A lone tyrosine, the only aromatic residue of the site, stands on a strand of the target, a bacterial RidA family protein. Nearby run a strand rich in valine and alanine and a helix bearing leucines. The binder is a 91-residue minibinder.

Target sequence: MAGQIAEDTTQDIRGQTREVLGHIDRLLAEANSDKAHLLSVQIYISDLANFEGMNAEWDAWVAPGNTPPRATVEAKLADPALLVEIVVVAAQRS

Starting binder: HSEEVEESFDEVPDAVVIGFTNPRFAEAFRRAVEEKAREAAEKGRAGITIEEYLRAAEEAFRESGAEEFEVTFYFRHDGERRRKIYRFRSQ

Modelled complex:
Amino acid sequence: MAGQIAEDTTQDIRGQTREVLGHIDRLLAEANSDKAHLLSVQIYISDLANFEGMNAEWDAWVAPGNTPPRATVEAKLADPALLVEIVVVAAQRS
Amino acid sequence: HSEEVEESFDEVPDAVVIGFTNPRFAEAFRRAVEEKAREAAEKGRAGITIEEYLRAAEEAFRESGAEEFEVTFYFRHDGERRRKIYRFRSQ
Repeated sequence: MAGQIAEDTTQDIRGQTREVLGHIDRLLAEANSDKAHLLSVQIYISDLANFEGMNAEWDAWVAPGNTPPRATVEAKLADPALLVEIVVVAAQRS
Repeated sequence: HSEEVEESFDEVPDAVVIGFTNPRFAEAFRRAVEEKAREAAEKGRAGITIEEYLRAAEEAFRESGAEEFEVTFYFRHDGERRRKIYRFRSQ
């Protein structure tokens, strides 16, 4: 499976997005980075009807004053239960 | 034996982290990645592969005049979290 996805796919779009963003926070920290150093974000959602729910969680998560370039597209994900997948490019801190 | 094709080249990473970068490299890389990601999405793919990221990085490296860069890919293989680090330097 490509990108960060939710492990608990019984959640709705907001739950899955929140879980995925949490995975990204942990991964960036392991890589000596953080969400303030994002360079690019690609978001894949399985149904555009979920855009508003995904975006609500994104807006709550993004670093204040540091909104990275972001593109969102509809795409078929590997499992029908997956609602969102996020891939990030970041720079290391310093 | 110089098998330079990595088994992970076909993997799509979860995250890509670059180090030793300068602003020109970072911008060139971002644009190259964005273009490749758009092309992949038009073909129905969710994400681009490590090989595609490396080609974007090589293009950005040449265009930016950077002296070096490091890129780390994070991905999953058989449920296991993996990472690969690539380093490039000007001759």

All structures and changes in binding described here are computed predictions, not observations.

At the start, the binder's first strand pairs with the target's, Val16 and Ile18 forming backbone hydrogen bonds along target Val88, Ala90 and Gln92. Binder Ala15, Val17 and Tyr74 lean against the target helix, and a binder loop meets the target's tyrosine, Tyr44. Every mutation is in the binder, and each mutant is built from and compared with the baseline, the best design so far.

The first mutant, A37R, scores far above the starting design. In the binder's first helix, Ala37 only grazes target Gln42, whereas arginine is long enough to hydrogen-bond to target Ser40. Binder Ala46 also gains a backbone hydrogen bond to Tyr44. Reaching a polar partner probably helps, and this mutant becomes the baseline.

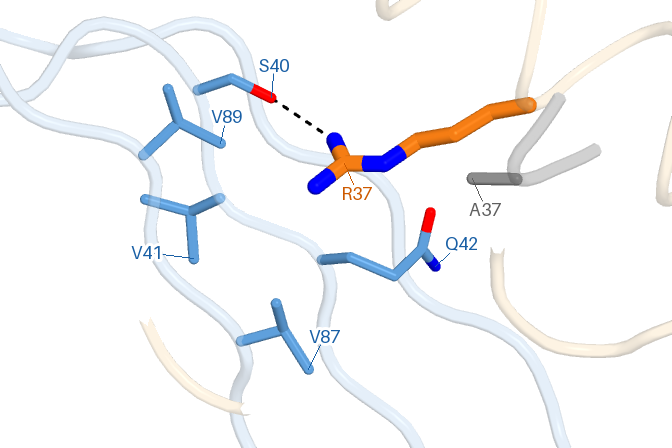
A37R near target Ser40 and Gln42, with the old side chain gray, the new one orange and target residues blue. In every panel, a dashed line is a polar contact in that particular model; only those that persist from model to model count as bonds in the text.

V17A with Y74L scores far below the baseline. Binder Val17, on the first strand, rests against target Ala31, and Tyr74, on the second, covers Leu27 and Ala31. With both shortened, the binder cannot be placed reliably. Reduced cover of the target helix is a plausible cause, though neither mutation is isolated.

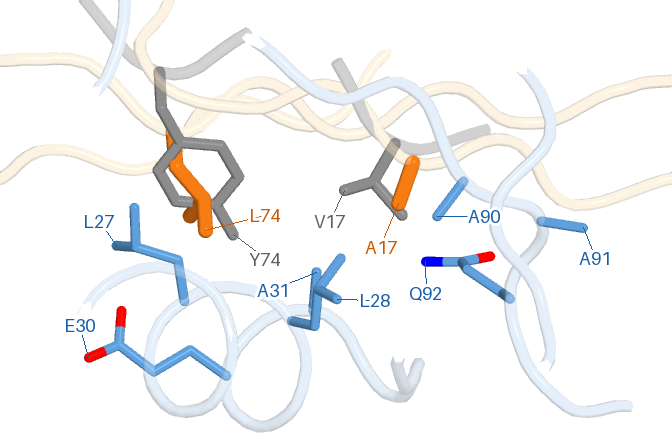
V17A and Y74L facing target Leu27 and Ala31.

Combining D14T and A15L puts the score far below the baseline. On the first strand, Thr14 keeps the hydrogen bond to target Gln4 and adds contact with Ala2. Leu15 extends beyond target Leu27 to Leu28 and Val88, while binder Tyr74 loses Leu27. Leucine may crowd its neighbor, but the threonine could also be responsible.

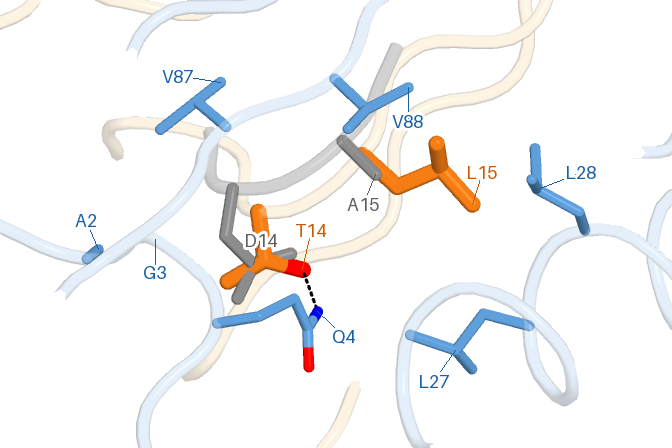
D14T and A15L among target Gln4, Leu27, Leu28 and Val88.

The mutant carrying R30F and E70W scores far below the baseline. In the first helix, Phe30 keeps arginine's contact with target Leu39 but trades Pro69 for Ser40 and Val89. On the second strand, Trp70 hydrogen-bonds to target Gln92, which glutamate hardly reached. Binder Ile18 loses Ala91, and Ala46 no longer nestles against Tyr44, so the bulky rings may unsettle the existing fit.

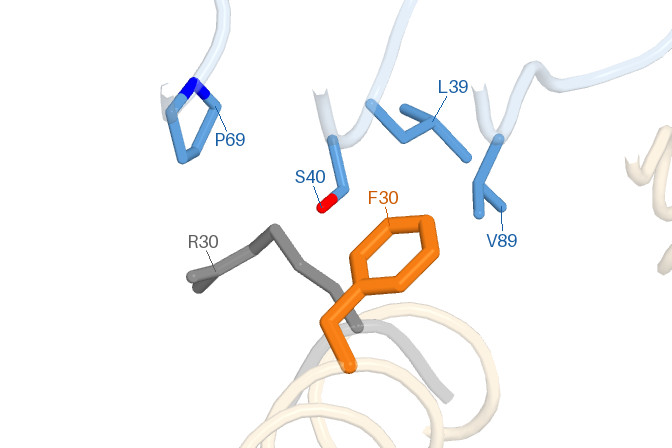
R30F beside target Leu39, Ser40, Pro69 and Val89.

A46R with E70Q scores above the baseline. In the loop, Arg46 retains alanine's backbone hydrogen bond and side contact with target Tyr44, and adds a salt bridge to Glu85. Gln70 has no lasting contact with the target. The charge pair is the likelier explanation, although the mutations arrive together, and both are carried forward.

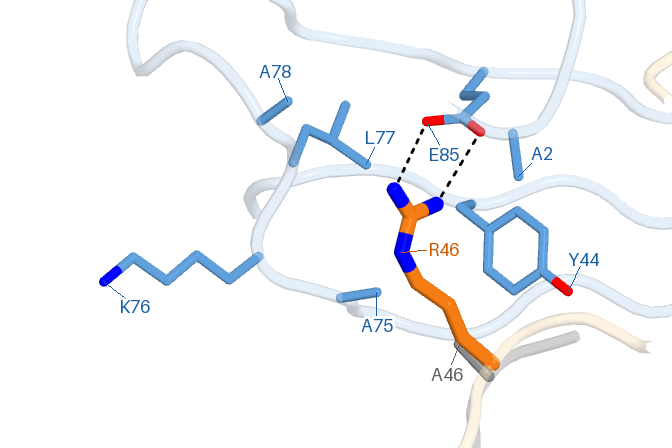
A46R near target Tyr44, Lys76 and Glu85.

Together, D14S and Y74I score below the new baseline. Ser14 preserves aspartate's hydrogen bonds to target Gln4 and Val88, but Ile74 reaches only Leu27, giving up Ala31. Binder Ala15 loses Leu27, Ala26 loses Leu39, and Arg81 comes close to the like-charged target Arg26. The changes along the target helix look the more costly.

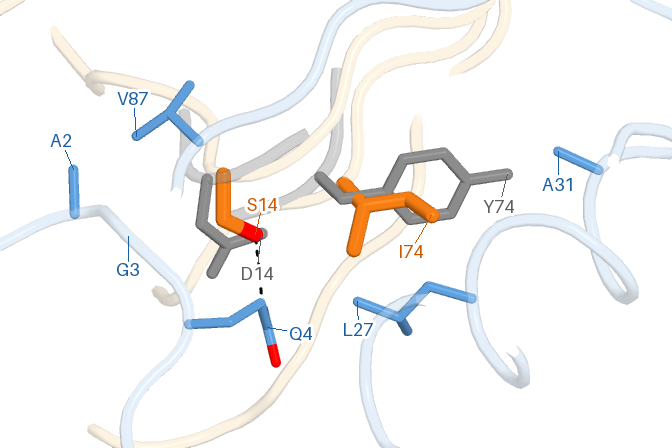
D14S and Y74I with target Gln4, Leu27 and Ala31.

V16F sends the score far below the baseline. Binder Val16 lies in the middle of the strand pairing, bonded through its backbone to target Val88 and Ala90 and resting on Val89. With phenylalanine, no reliable arrangement of the complex emerges. The ring is probably too large for a space that suits a compact, strand-favoring valine.

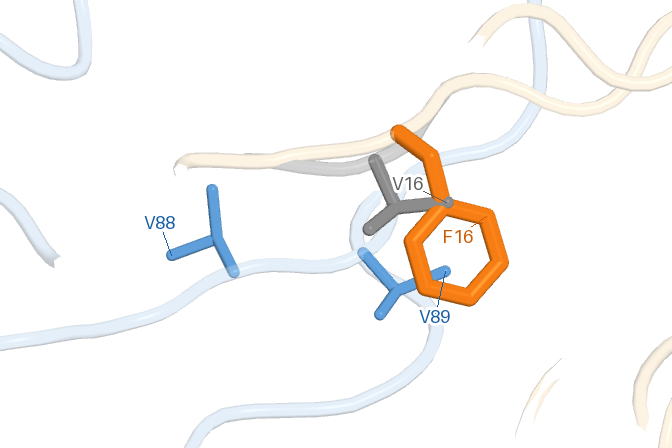
V16F opposite target Val88 and Val89.

R46S scores below the baseline. Serine keeps the loop's contacts with target Tyr44 but cannot form the salt bridge to Glu85, and binder Asp14 loses its backbone bond to Val88. Since Gln70 is still present, this shows that the arginine contributes in its own right.

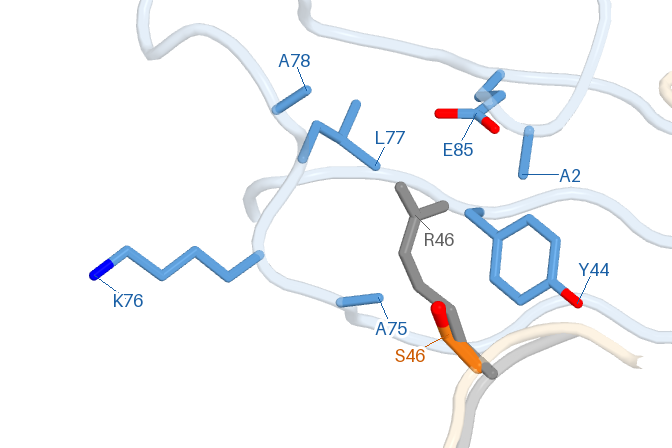
R46S near target Tyr44 and Glu85.

With G19R, the score lands far below the baseline. At this first-strand position, both glycine and arginine merely brush target Gln92. Binder Phe20 gains contact with Ala91 and Arg46 with Ala75, so the contacts do not explain the drop. The backbone may need glycine's flexibility here.

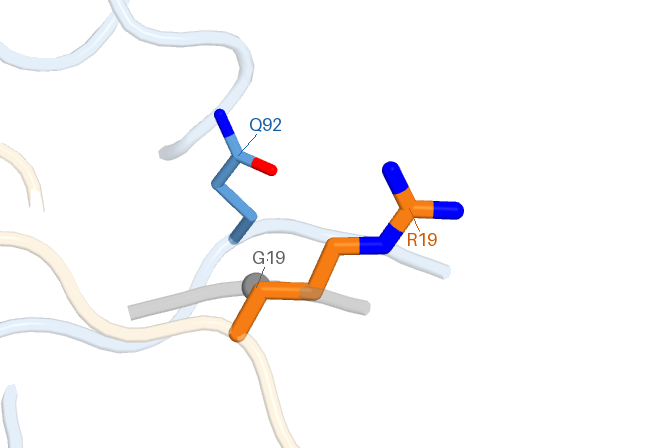
G19R next to target Gln92.

Y74I on its own scores below the baseline. Isoleucine again touches target Leu27 but not Ala31, and binder Ala15 loses Leu27 while Arg81 gains it. This mutation is therefore enough to lower the score without D14S, perhaps because a short, branched side chain cannot reproduce the ring's fit against the helix.

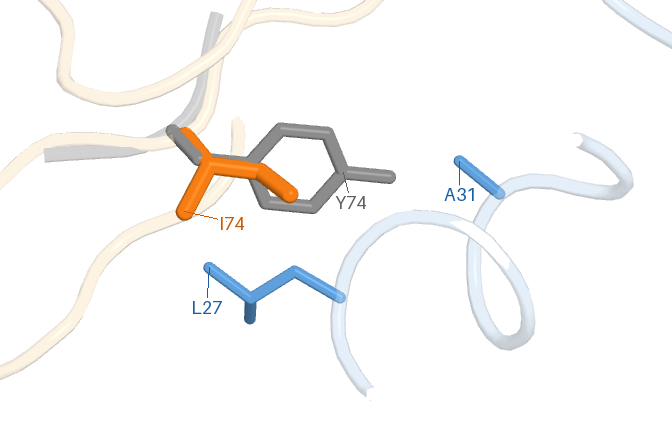
Y74I facing target Leu27 and Ala31.

R46G leaves the mutant scoring below the baseline. Glycine keeps the backbone hydrogen bond to target Tyr44 but neither leans on it nor pairs with Glu85, and the bond between binder Asp14 and Val88 disappears again. Alanine, serine and glycine all lack the reach and charge that appear to suit this loop position.

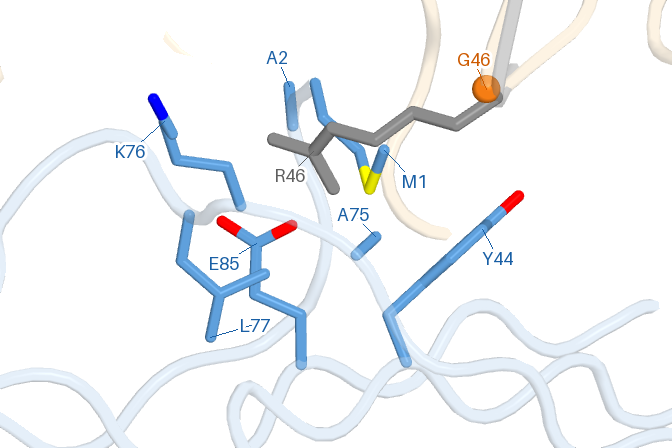
R46G near target Tyr44 and Glu85.

The Y74M mutant scores below the baseline. Methionine spans target Leu27 and Ala31 as tyrosine does, yet binder Ala15 loses Leu27, just as with isoleucine. Reaching both residues is evidently not enough, and the flat, rigid ring may also hold the neighboring packing in place.

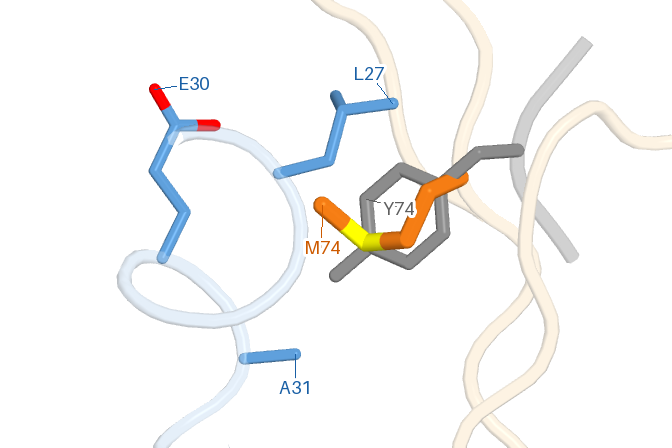
Y74M beside target Leu27, Glu30 and Ala31.

G47S scores about level with the baseline. Glycine and serine at this loop position both make only glancing contact with target Tyr44. The added hydroxyl finds no partner on the target, and the mutation is not kept.

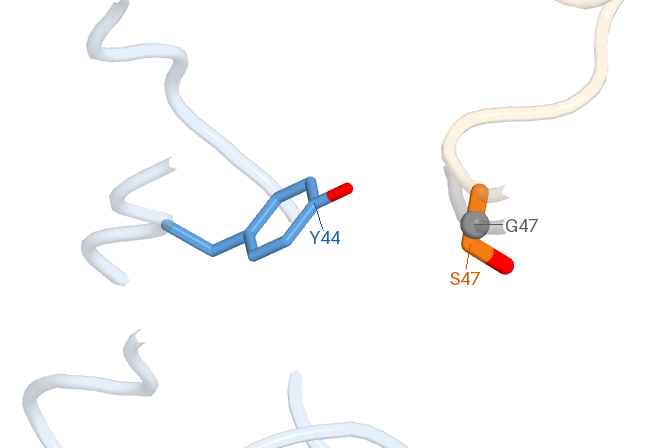
G47S next to target Tyr44.

V17E paired with R37M scores far below the baseline. Binder Val17 had rested against target Ala31 and Gln92, and Arg37 had hydrogen-bonded to Ser40, but the mutant's placement is too uncertain to read contacts from. Glutamate would bring charge into a largely nonpolar spot, and methionine cannot replace arginine's hydrogen bond. Either or both could matter.

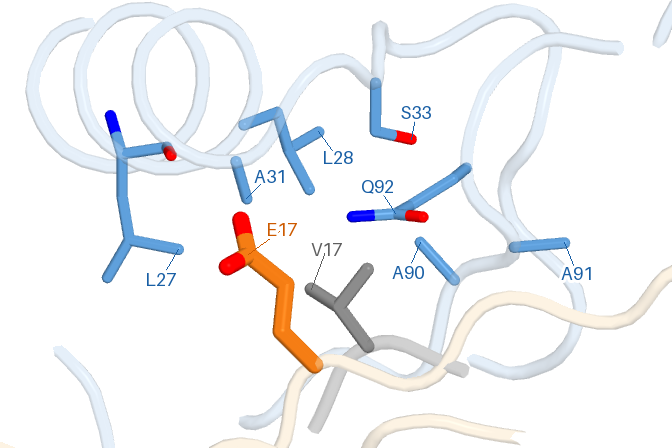
V17E laid onto the baseline's pose, near target Ala31, Ala91 and Gln92.

For D14M with R37S, the score is below the baseline. Met14 keeps the backbone bond to target Val88 but loses the hydrogen bond to Gln4, and the short Ser37 no longer holds Ser40. The loop's backbone bond to Tyr44 shifts from binder Arg46 to Gly47. The lost polar contacts probably account for the decline, in unknown proportion.

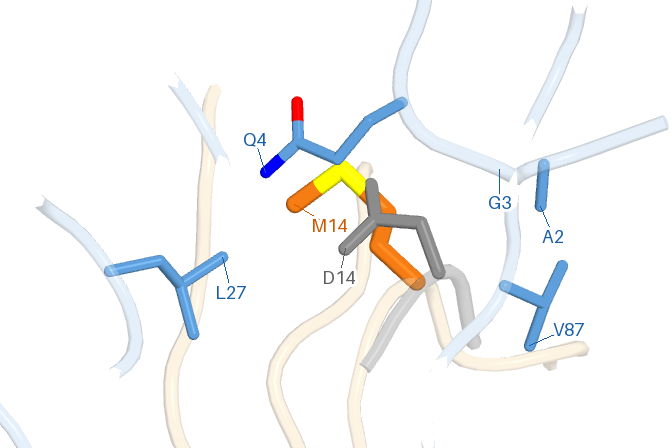
D14M near target Gly3 and Gln4.

A15V scores above the baseline. On the first strand, valine keeps alanine's contact with target Leu27 and also reaches Val88. Binder Tyr74 gains a hydrogen bond to Glu30, and Arg81 settles against Leu27. Valine seems to fill the gap between the target's helix and strand without the crowding suspected for leucine, and this mutant becomes the baseline.

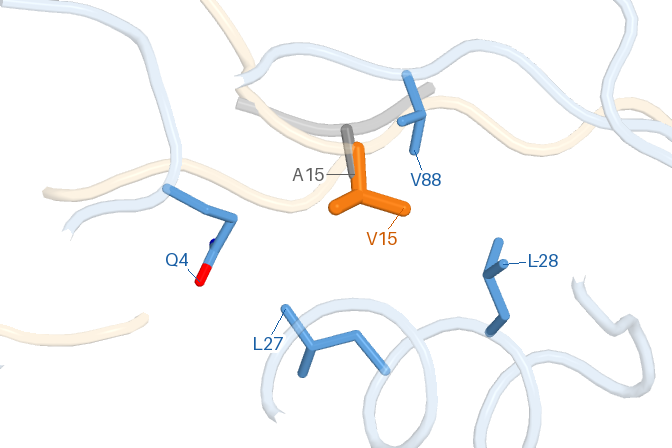
A15V between target Leu27 and Val88.

V12R with D14S scores roughly the same as the baseline. In the loop before the first strand, Arg12 touches target Ala2 as valine did, and Ser14 preserves aspartate's contacts, including the hydrogen bond to Gln4. Binder Tyr74 gains a bond to the backbone of Leu27, while Arg81 loses contact with that residue. The interface changes little, and neither mutation is kept.

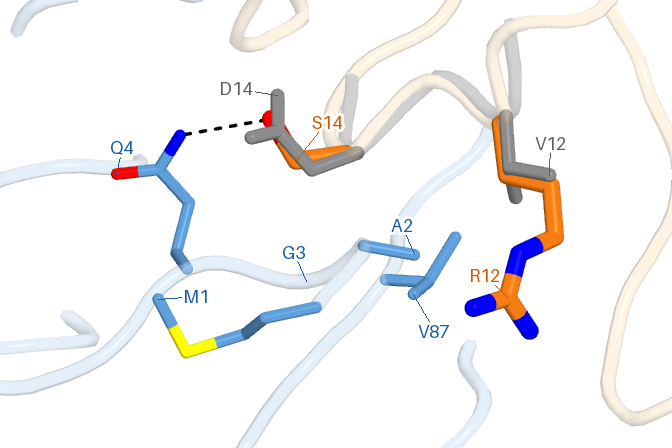
V12R and D14S near target Ala2, Gly3 and Gln4.

The best design overall carries A15V, A37R, A46R and E70Q. It scores far above the start, and its interface is predicted with confidence.

Final binder: HSEEVEESFDEVPDVVVIGFTNPRFAEAFRRAVEEKRREAAEKGRRGITIEEYLRAAEEAFRESGAEEFQVTFYFRHDGERRRKIYRFRSQ

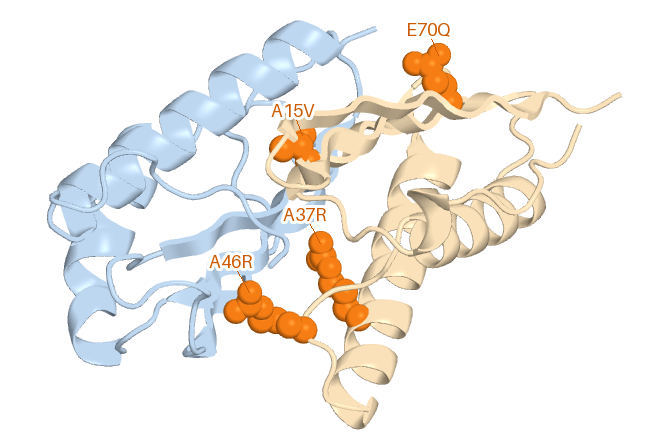
The final complex, with the target pale blue, the binder pale orange and side chains that differ from the start as orange spheres.

Against this target, the predictions favor a binder strand paired with target Val88, Ala90 and Gln92 and lined with modest hydrophobic side chains. Binder Val15 fits between Leu27 and Val88, Val16 lies over Val89, Val17 meets Ala31, and Ile18 meets Leu39 and Ala91. Beside the target helix, they favor tyrosine at binder position 74, with its ring on Leu27 and a hydrogen bond to Glu30.

Around this core, they favor long polar side chains with a partner in reach: binder Arg37 for target Ser40, and Arg46 for Glu85 while it rests on Tyr44. Position 14 appears to accept aspartate or serine, both able to bond to Gln4, and serine is tolerated at 47.

The predictions argue against phenylalanine at binder position 16, arginine in place of Gly19, small residues at 46, and isoleucine or methionine at 74. Leucine at 15, alanine or glutamate at 17, and large rings at 30 and 70 are also suspect, though tried only alongside other mutations. Extra contacts alone do not ensure better predicted binding, particularly when they displace existing ones.